Mutating a minibinder against UPF0102 protein EYC71_09115

The target was UPF0102 protein EYC71_09115 from Gammaproteobacteria.

Target sequence: MQVMRSSGSLFENIALAHVKAQGLSLLERNFNCRFGEIDLILREGNVVVFLEVRYRKSQAFGGAMQSIGSHKRERLLKAASLFLQSRPEFARNACRFDVMAIAGSAQQPDINWQRNAFEAC

Starting minibinder: QPPKRFLVRLSSGKLSKTLIASSEEEIKEAEMRFSARVLAAAEPDEDGYITISSLRASGFDPTVLEYEELN

All structures and binding outcomes below were computed predictions, and none was checked by experiment.

1. The first mutant carried Ala42Pro, in a binder loop where the alanine backbone hydrogen-bonded to target Lys57. The predicted binding call was a loss against the starting design, which remained the baseline. No reliable pose emerged, so the reason was uncertain, though proline lacks an amide hydrogen and restricts the backbone, which may have distorted the loop.

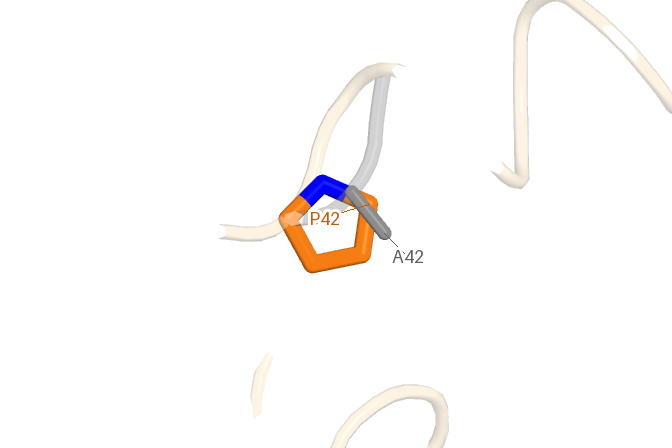
Ala42Pro is shown with the old side chain in gray and the new in orange; target residues, blue in close-ups, are too distant to appear here. The close-ups each come from a single predicted structure, whose polar contacts are dashed; some don't hold up in repeat predictions, and the text doesn't count them.

2. Tyr49Phe removed the hydroxyl from a loop residue that lay against target Arg54 and Arg56. Predicted binding held steady, and the baseline was kept. Phenylalanine touched the same arginines, suggesting that the ring mattered more than the hydroxyl.

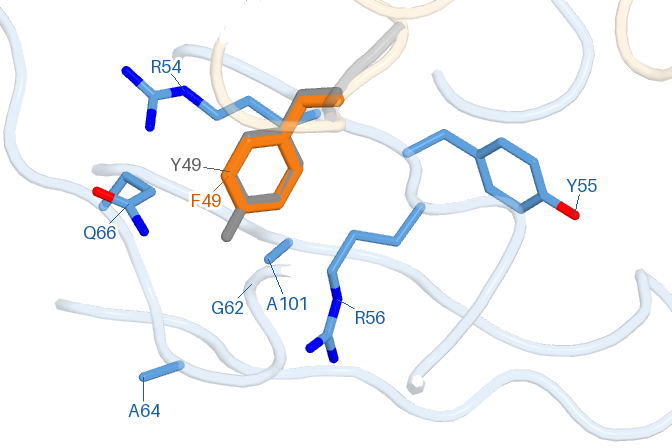
Tyr49Phe is shown among target residues including Arg54, Tyr55 and Arg56.

3. Leu39Tyr changed a first-helix residue resting on target Leu10, Phe11 and Tyr55, while Val64Pro changed a loop residue touching target Arg5. This sequence was predicted to bind more tightly and became the baseline. Tyr39 covered the same hydrophobic patch, and Pro64 only grazed target Ser6. Binder Glu31 gained a hydrogen bond to that serine. Binder Thr63 traded its backbone bond with target Gly8 for packing on Ser6 and Gly8, while binder Pro62 eased off Gly8. A larger aromatic surface or a stiffer loop could have helped, but the mutations were not tested apart.

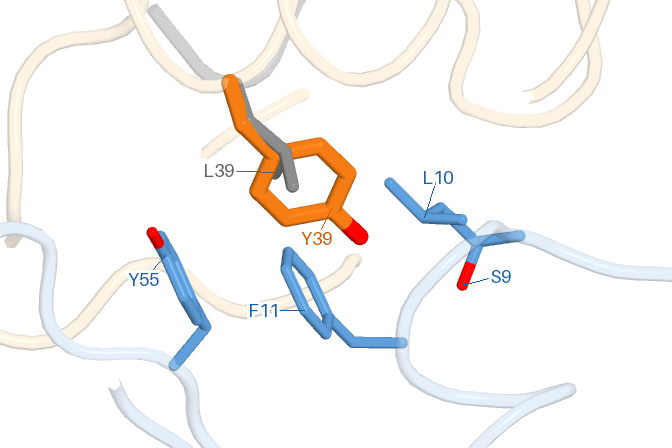
Leu39Tyr is shown beside target Ser9, Leu10, Phe11 and Tyr55.

4. Ala42Asn, Tyr49Lys and Ile50Thr came together. Ala42 had bonded to target Lys57, and Tyr49 had touched target Arg54, Arg56 and Gln66. Ile50 had paired its backbone with target Tyr55 and leaned on Tyr55 and Lys57. According to the model, the combination likely diminished binding greatly, and it was dropped. The binder could not be placed with confidence. Lysine beside arginines may have been repelled, and threonine offered less hydrophobic surface, but no single mutation could be blamed.

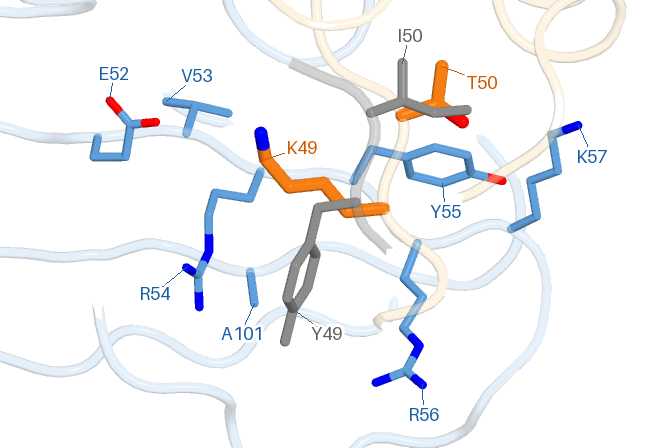
Tyr49Lys and Ile50Thr are laid onto the earlier design's pose, near target Arg54, Tyr55, Arg56 and Lys57.

5. The next mutant combined Ala40Tyr, Leu65Ala and Glu69Arg. In the first helix, the Ala40 backbone had bonded to target Lys57. In the third strand, Leu65 had held target Ser6 through backbone bonds and packing, while Glu69 had just brushed target Met1. The computed call was a large loss, leaving the baseline unchanged. With no dependable structure, crowding at position 40 and lost packing at 65 were only possibilities.

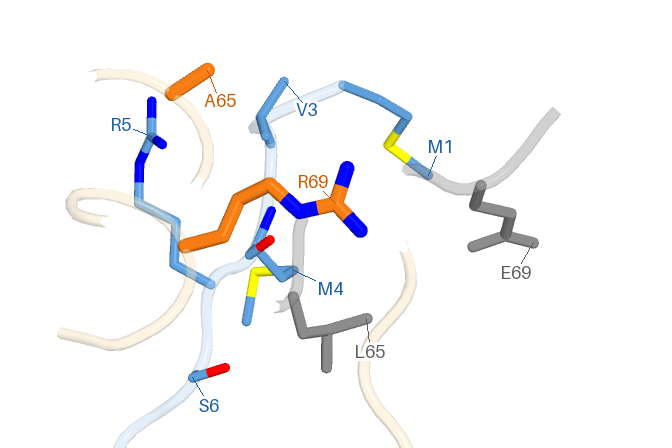
Leu65Ala and Glu69Arg are laid onto the earlier design's pose, near target Met1, Val3, Met4, Arg5 and Ser6.

6. Tyr49Leu replaced the ring against target Arg54, Arg56 and Gln66, and Arg56Asn replaced the binder's own Arg56, a second-helix residue salt-bridged to target Glu37. Predicted binding deteriorated sharply, and neither mutation was kept. The pose was uncertain. Losing either the flat ring or the positive charge could have been responsible.

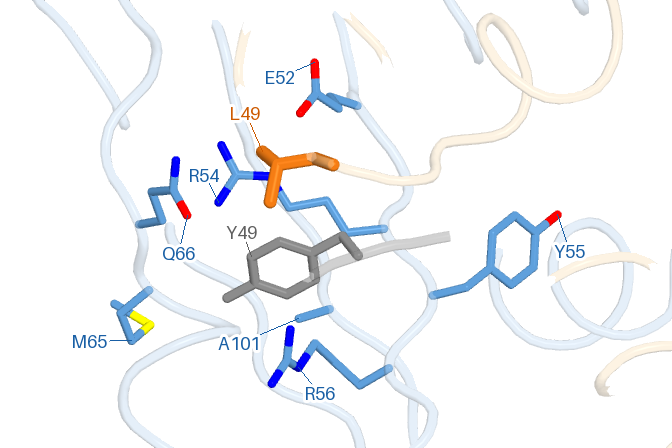
Tyr49Leu is shown with target residues including Arg54, Arg56 and Gln66.

7. Pro62Asn altered a loop residue that only skimmed target Gly8, Ser9 and Leu10. The sequence was predicted to bind far more loosely and was set aside. It gave no trustworthy pose, and proline's faint contacts did not explain so large an effect. Its rigid ring may have shaped the loop leading into the third strand.

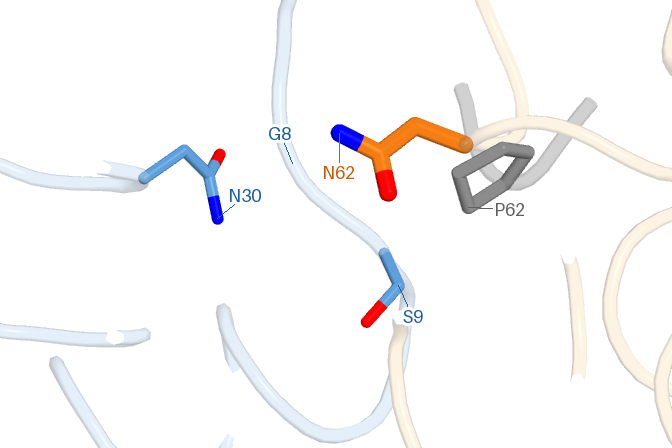
Pro62Asn is shown near target Gly8, Ser9 and Asn30.

8. Ile52Thr changed a second-helix residue in light contact with target Ser9, Glu12, Asn30, Glu37 and Asp39. By the model's account, it likely enhanced binding, and this mutant became the baseline. Thr52 hydrogen-bonded to target Ser9 and Glu12. Elsewhere, binder Asp47 gained a salt bridge with target Arg54, and binder Thr63 stopped packing on target Ser6. A small hydroxyl side chain probably suited these polar, acidic surroundings better than a hydrocarbon did.

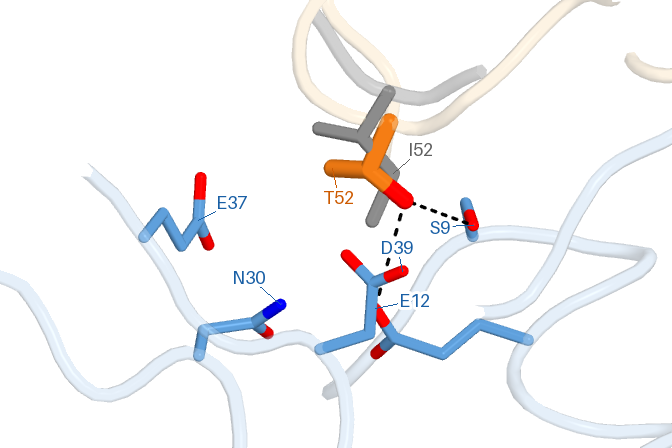
Ile52Thr is shown among target Ser9, Glu12, Asn30, Glu37 and Asp39.

9. Arg33Glu reversed a first-helix charge with no lasting target contact. It came with Tyr49Phe, where tyrosine now lay against target Arg54, Tyr55 and Arg56 and hydrogen-bonded to the last of these. The predicted call was no change, so the baseline stood. Glu33 also stayed off the target, Phe49 touched target Arg54, Arg56 and Met65, and binder Asp47 lost its salt bridge. Neither that bridge nor the tyrosine's hydrogen bond appeared essential.

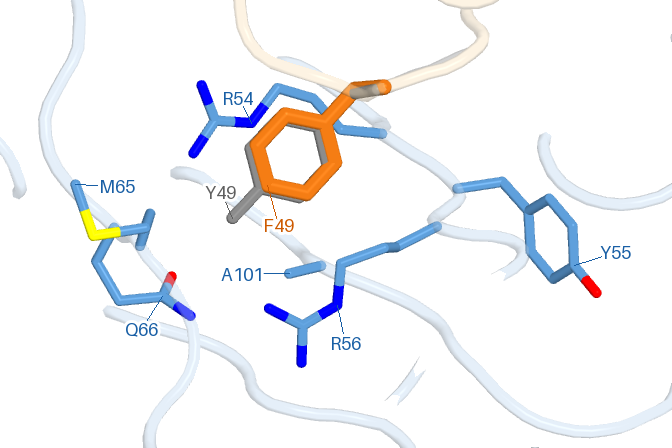
Tyr49Phe is shown with target residues including Arg54, Arg56 and Met65.

10. Glu31Ile replaced the first-helix residue that hydrogen-bonded to target Ser6. Modelled binding deteriorated relative to the baseline, and glutamate was retained. Isoleucine found no steady partner. Binder Asp45 gained a salt bridge to target Lys72, while binder Asp47 lost its bridge to target Arg54. The likeliest cost was the bond to Ser6, which a hydrocarbon side chain cannot make.

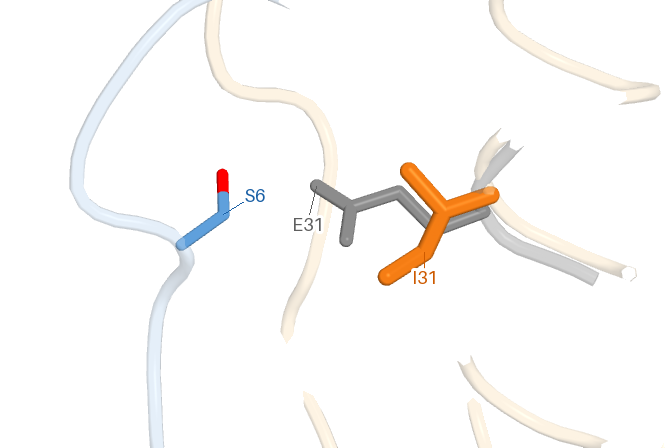
Glu31Ile is shown beside target Ser6.

11. Ala36Met, Tyr49Phe and Asp61Ser were combined. Ala36, in the first helix, had scarcely reached target Leu10, Tyr49 had lain along target Arg54, Tyr55 and Arg56, and loop residue Asp61 had no stable target contact. The sequence was predicted to bind more tightly, and all three mutations entered the baseline. Met36 reached target Leu10, Phe11 and Ala106, Phe49 touched target Arg54, Arg56 and Met65, and Ser61 remained unengaged. Since Tyr49Phe had been neutral earlier, methionine filling out the hydrophobic patch was a plausible explanation, though no mutant isolated it.

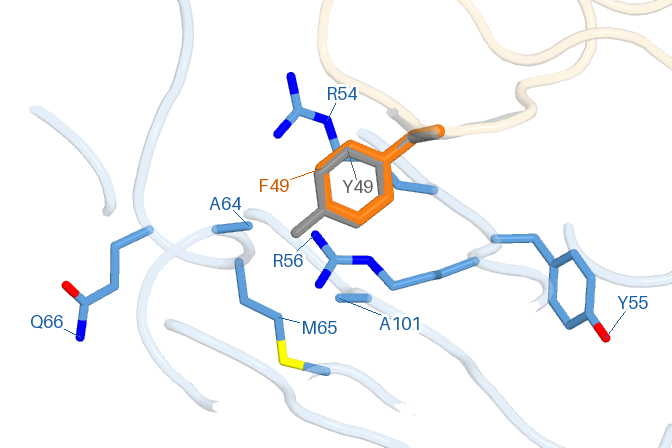
Tyr49Phe is shown near target residues including Arg54, Tyr55, Arg56 and Met65.

12. Ser35Tyr enlarged a first-helix residue resting on target Leu10, and Phe49Trp enlarged the ring against target Arg54, Arg56 and Met65. The model indicated that the pair likely weakened binding severely, and the baseline was kept. Tyr35 bonded to the backbone of target Gly8 and Leu10 and packed against Ser9 and Leu10. Trp49 added target Tyr55 and Ala101, and binder Tyr39 picked up target Leu10. However, binder Met36 lost target Leu10 and Phe11, and binder Ala40 lost its bond to target Lys57. The added bulk, at either position or both, may have displaced contacts worth more than those it made.

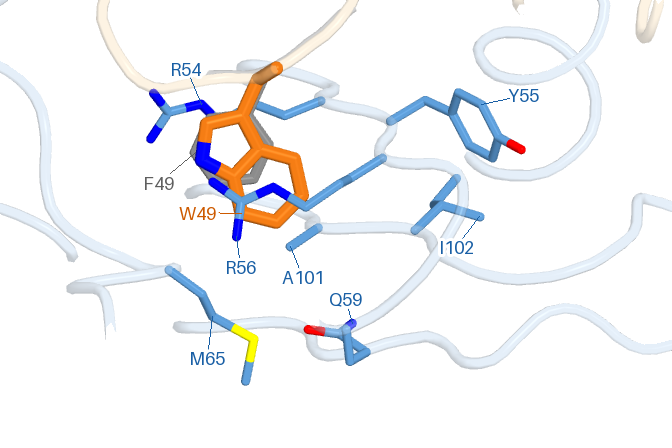
Phe49Trp is shown among target residues including Arg54, Tyr55, Arg56, Met65 and Ala101.

13. Glu66Leu changed a third-strand residue that packed against target Val3 and Arg5 and formed a salt bridge with that arginine. The computed call was a loss, so Glu66 stayed. Leucine only grazed target Val3 and Met4, and binder Thr52 lost its bond to target Ser9. Charge pairing with Arg5 probably helped secure the target's N-terminal segment.

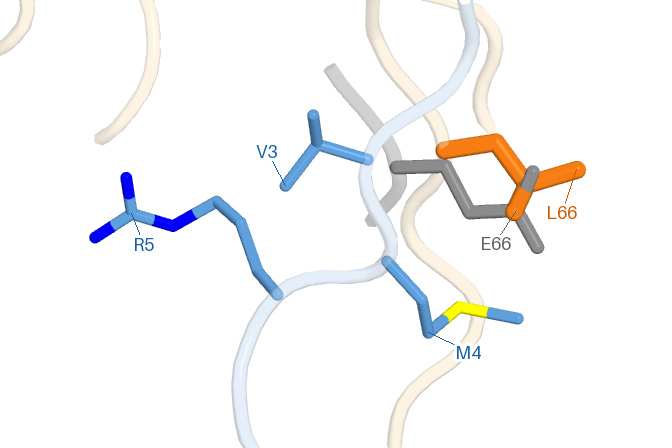
Glu66Leu is shown beside target Val3, Met4 and Arg5.

14. Tyr39Arg, Ser53Phe and Leu55Arg came together. Tyr39 had rested on target Phe11 and Tyr55, while in the second helix Ser53 had lightly touched target Glu37, and Leu55 target Ser9. Predicted binding fell far below the baseline, and the mutant was discarded. No convincing complex was obtained. Putting a charge on the aromatic patch was one plausible cause, but the other mutations could also have contributed.

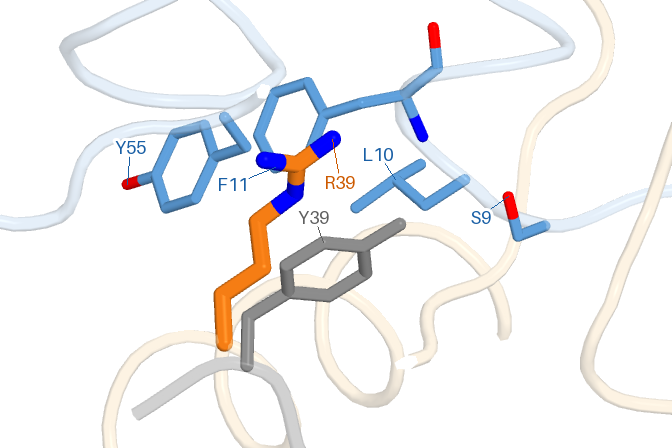
Tyr39Arg is laid onto the earlier design's pose, beside target Ser9, Leu10, Phe11 and Tyr55.

15. Leu65Arg changed the third-strand residue packed against target Ser6. The sequence was predicted to bind much more loosely and was not carried forward. Arginine merely brushed target Met4 and Arg5. Binder Tyr67 lost its backbone pairing with target Met4, and binder Glu66 and Thr63 lost their packing on target Arg5 and Gly8, respectively. New contacts from binder Phe49 to target Tyr55 and binder Pro62 to target Gly8 did not compensate. Leucine probably kept the strand seated, a reading also consistent with the mutant containing Leu65Ala.

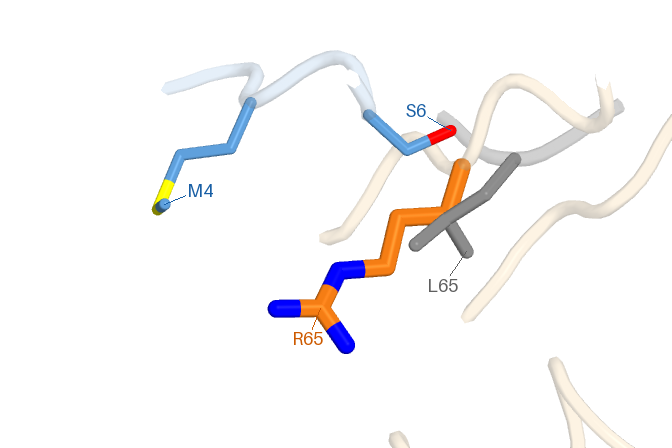
Leu65Arg is shown near target Met4 and Ser6.

16. Ser35Ile replaced the small first-helix residue lying against target Leu10. In the model it likely diminished binding greatly, and serine was kept. Ile35 still touched Leu10, but binder Met36 no longer did, and binder Thr52 lost its bond to target Ser9. Met36 had also lost Leu10 in the mutant containing Ser35Tyr, suggesting that position 35 had little room for bulk.

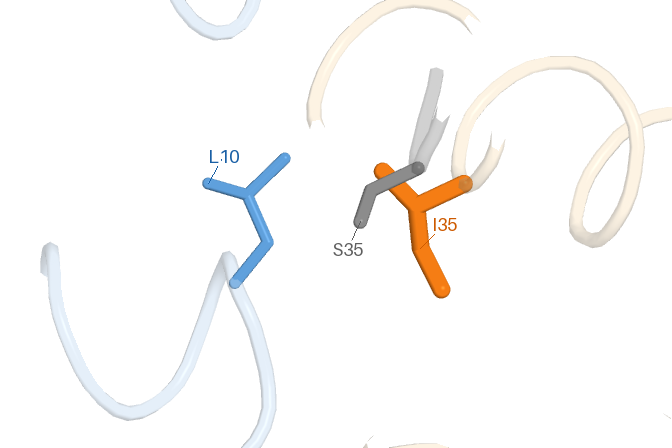
Ser35Ile is shown beside target Leu10.

The best design was mutant 11, which carried Ala36Met, Leu39Tyr, Tyr49Phe, Ile52Thr, Asp61Ser and Val64Pro. It was predicted to bind far better than the starting design, with a confidently modelled interface.

Final sequence: QPPKRFLVRLSSGKLSKTLIASSEEEIKEAEMRFSMRVYAAAEPDEDGFITTSSLRASGFSPTPLEYEELN

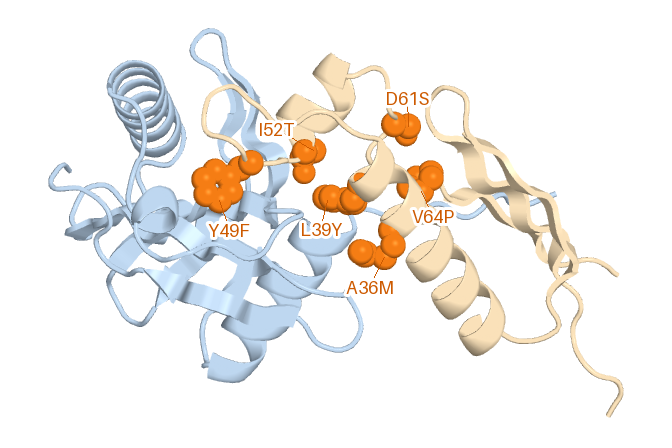
The final complex is shown with the target in pale blue, the binder in pale orange and the side chains that differ from the start as orange spheres.

The predictions favored a binder that covered target Leu10, Phe11 and Tyr55 with hydrophobic or aromatic side chains, here Met36 and Tyr39, beside a small residue at binder position 35. At binder position 49, phenylalanine and tyrosine served about equally against target Arg54 and Arg56. Polar sites favored matching partners: binder Thr52 for target Ser9 and Glu12, binder Glu31 for target Ser6, and binder Glu66 for target Arg5. Binder Arg56 paired with target Glu37, though it was never tested alone. Backbone bonds completed the interface, from binder Ala40 and Ala42 to target Lys57, binder Ile50 to target Tyr55, and binder Tyr67 to target Met4.

On the binder, the predictions disfavored bulk at 35, proline at 42, hydrocarbon in place of the glutamates at 31 and 66, and the tested replacements of Pro62 and Leu65. Arginine at 39 and lysine, leucine or tryptophan at 49 also looked risky, although each appeared only alongside other mutations.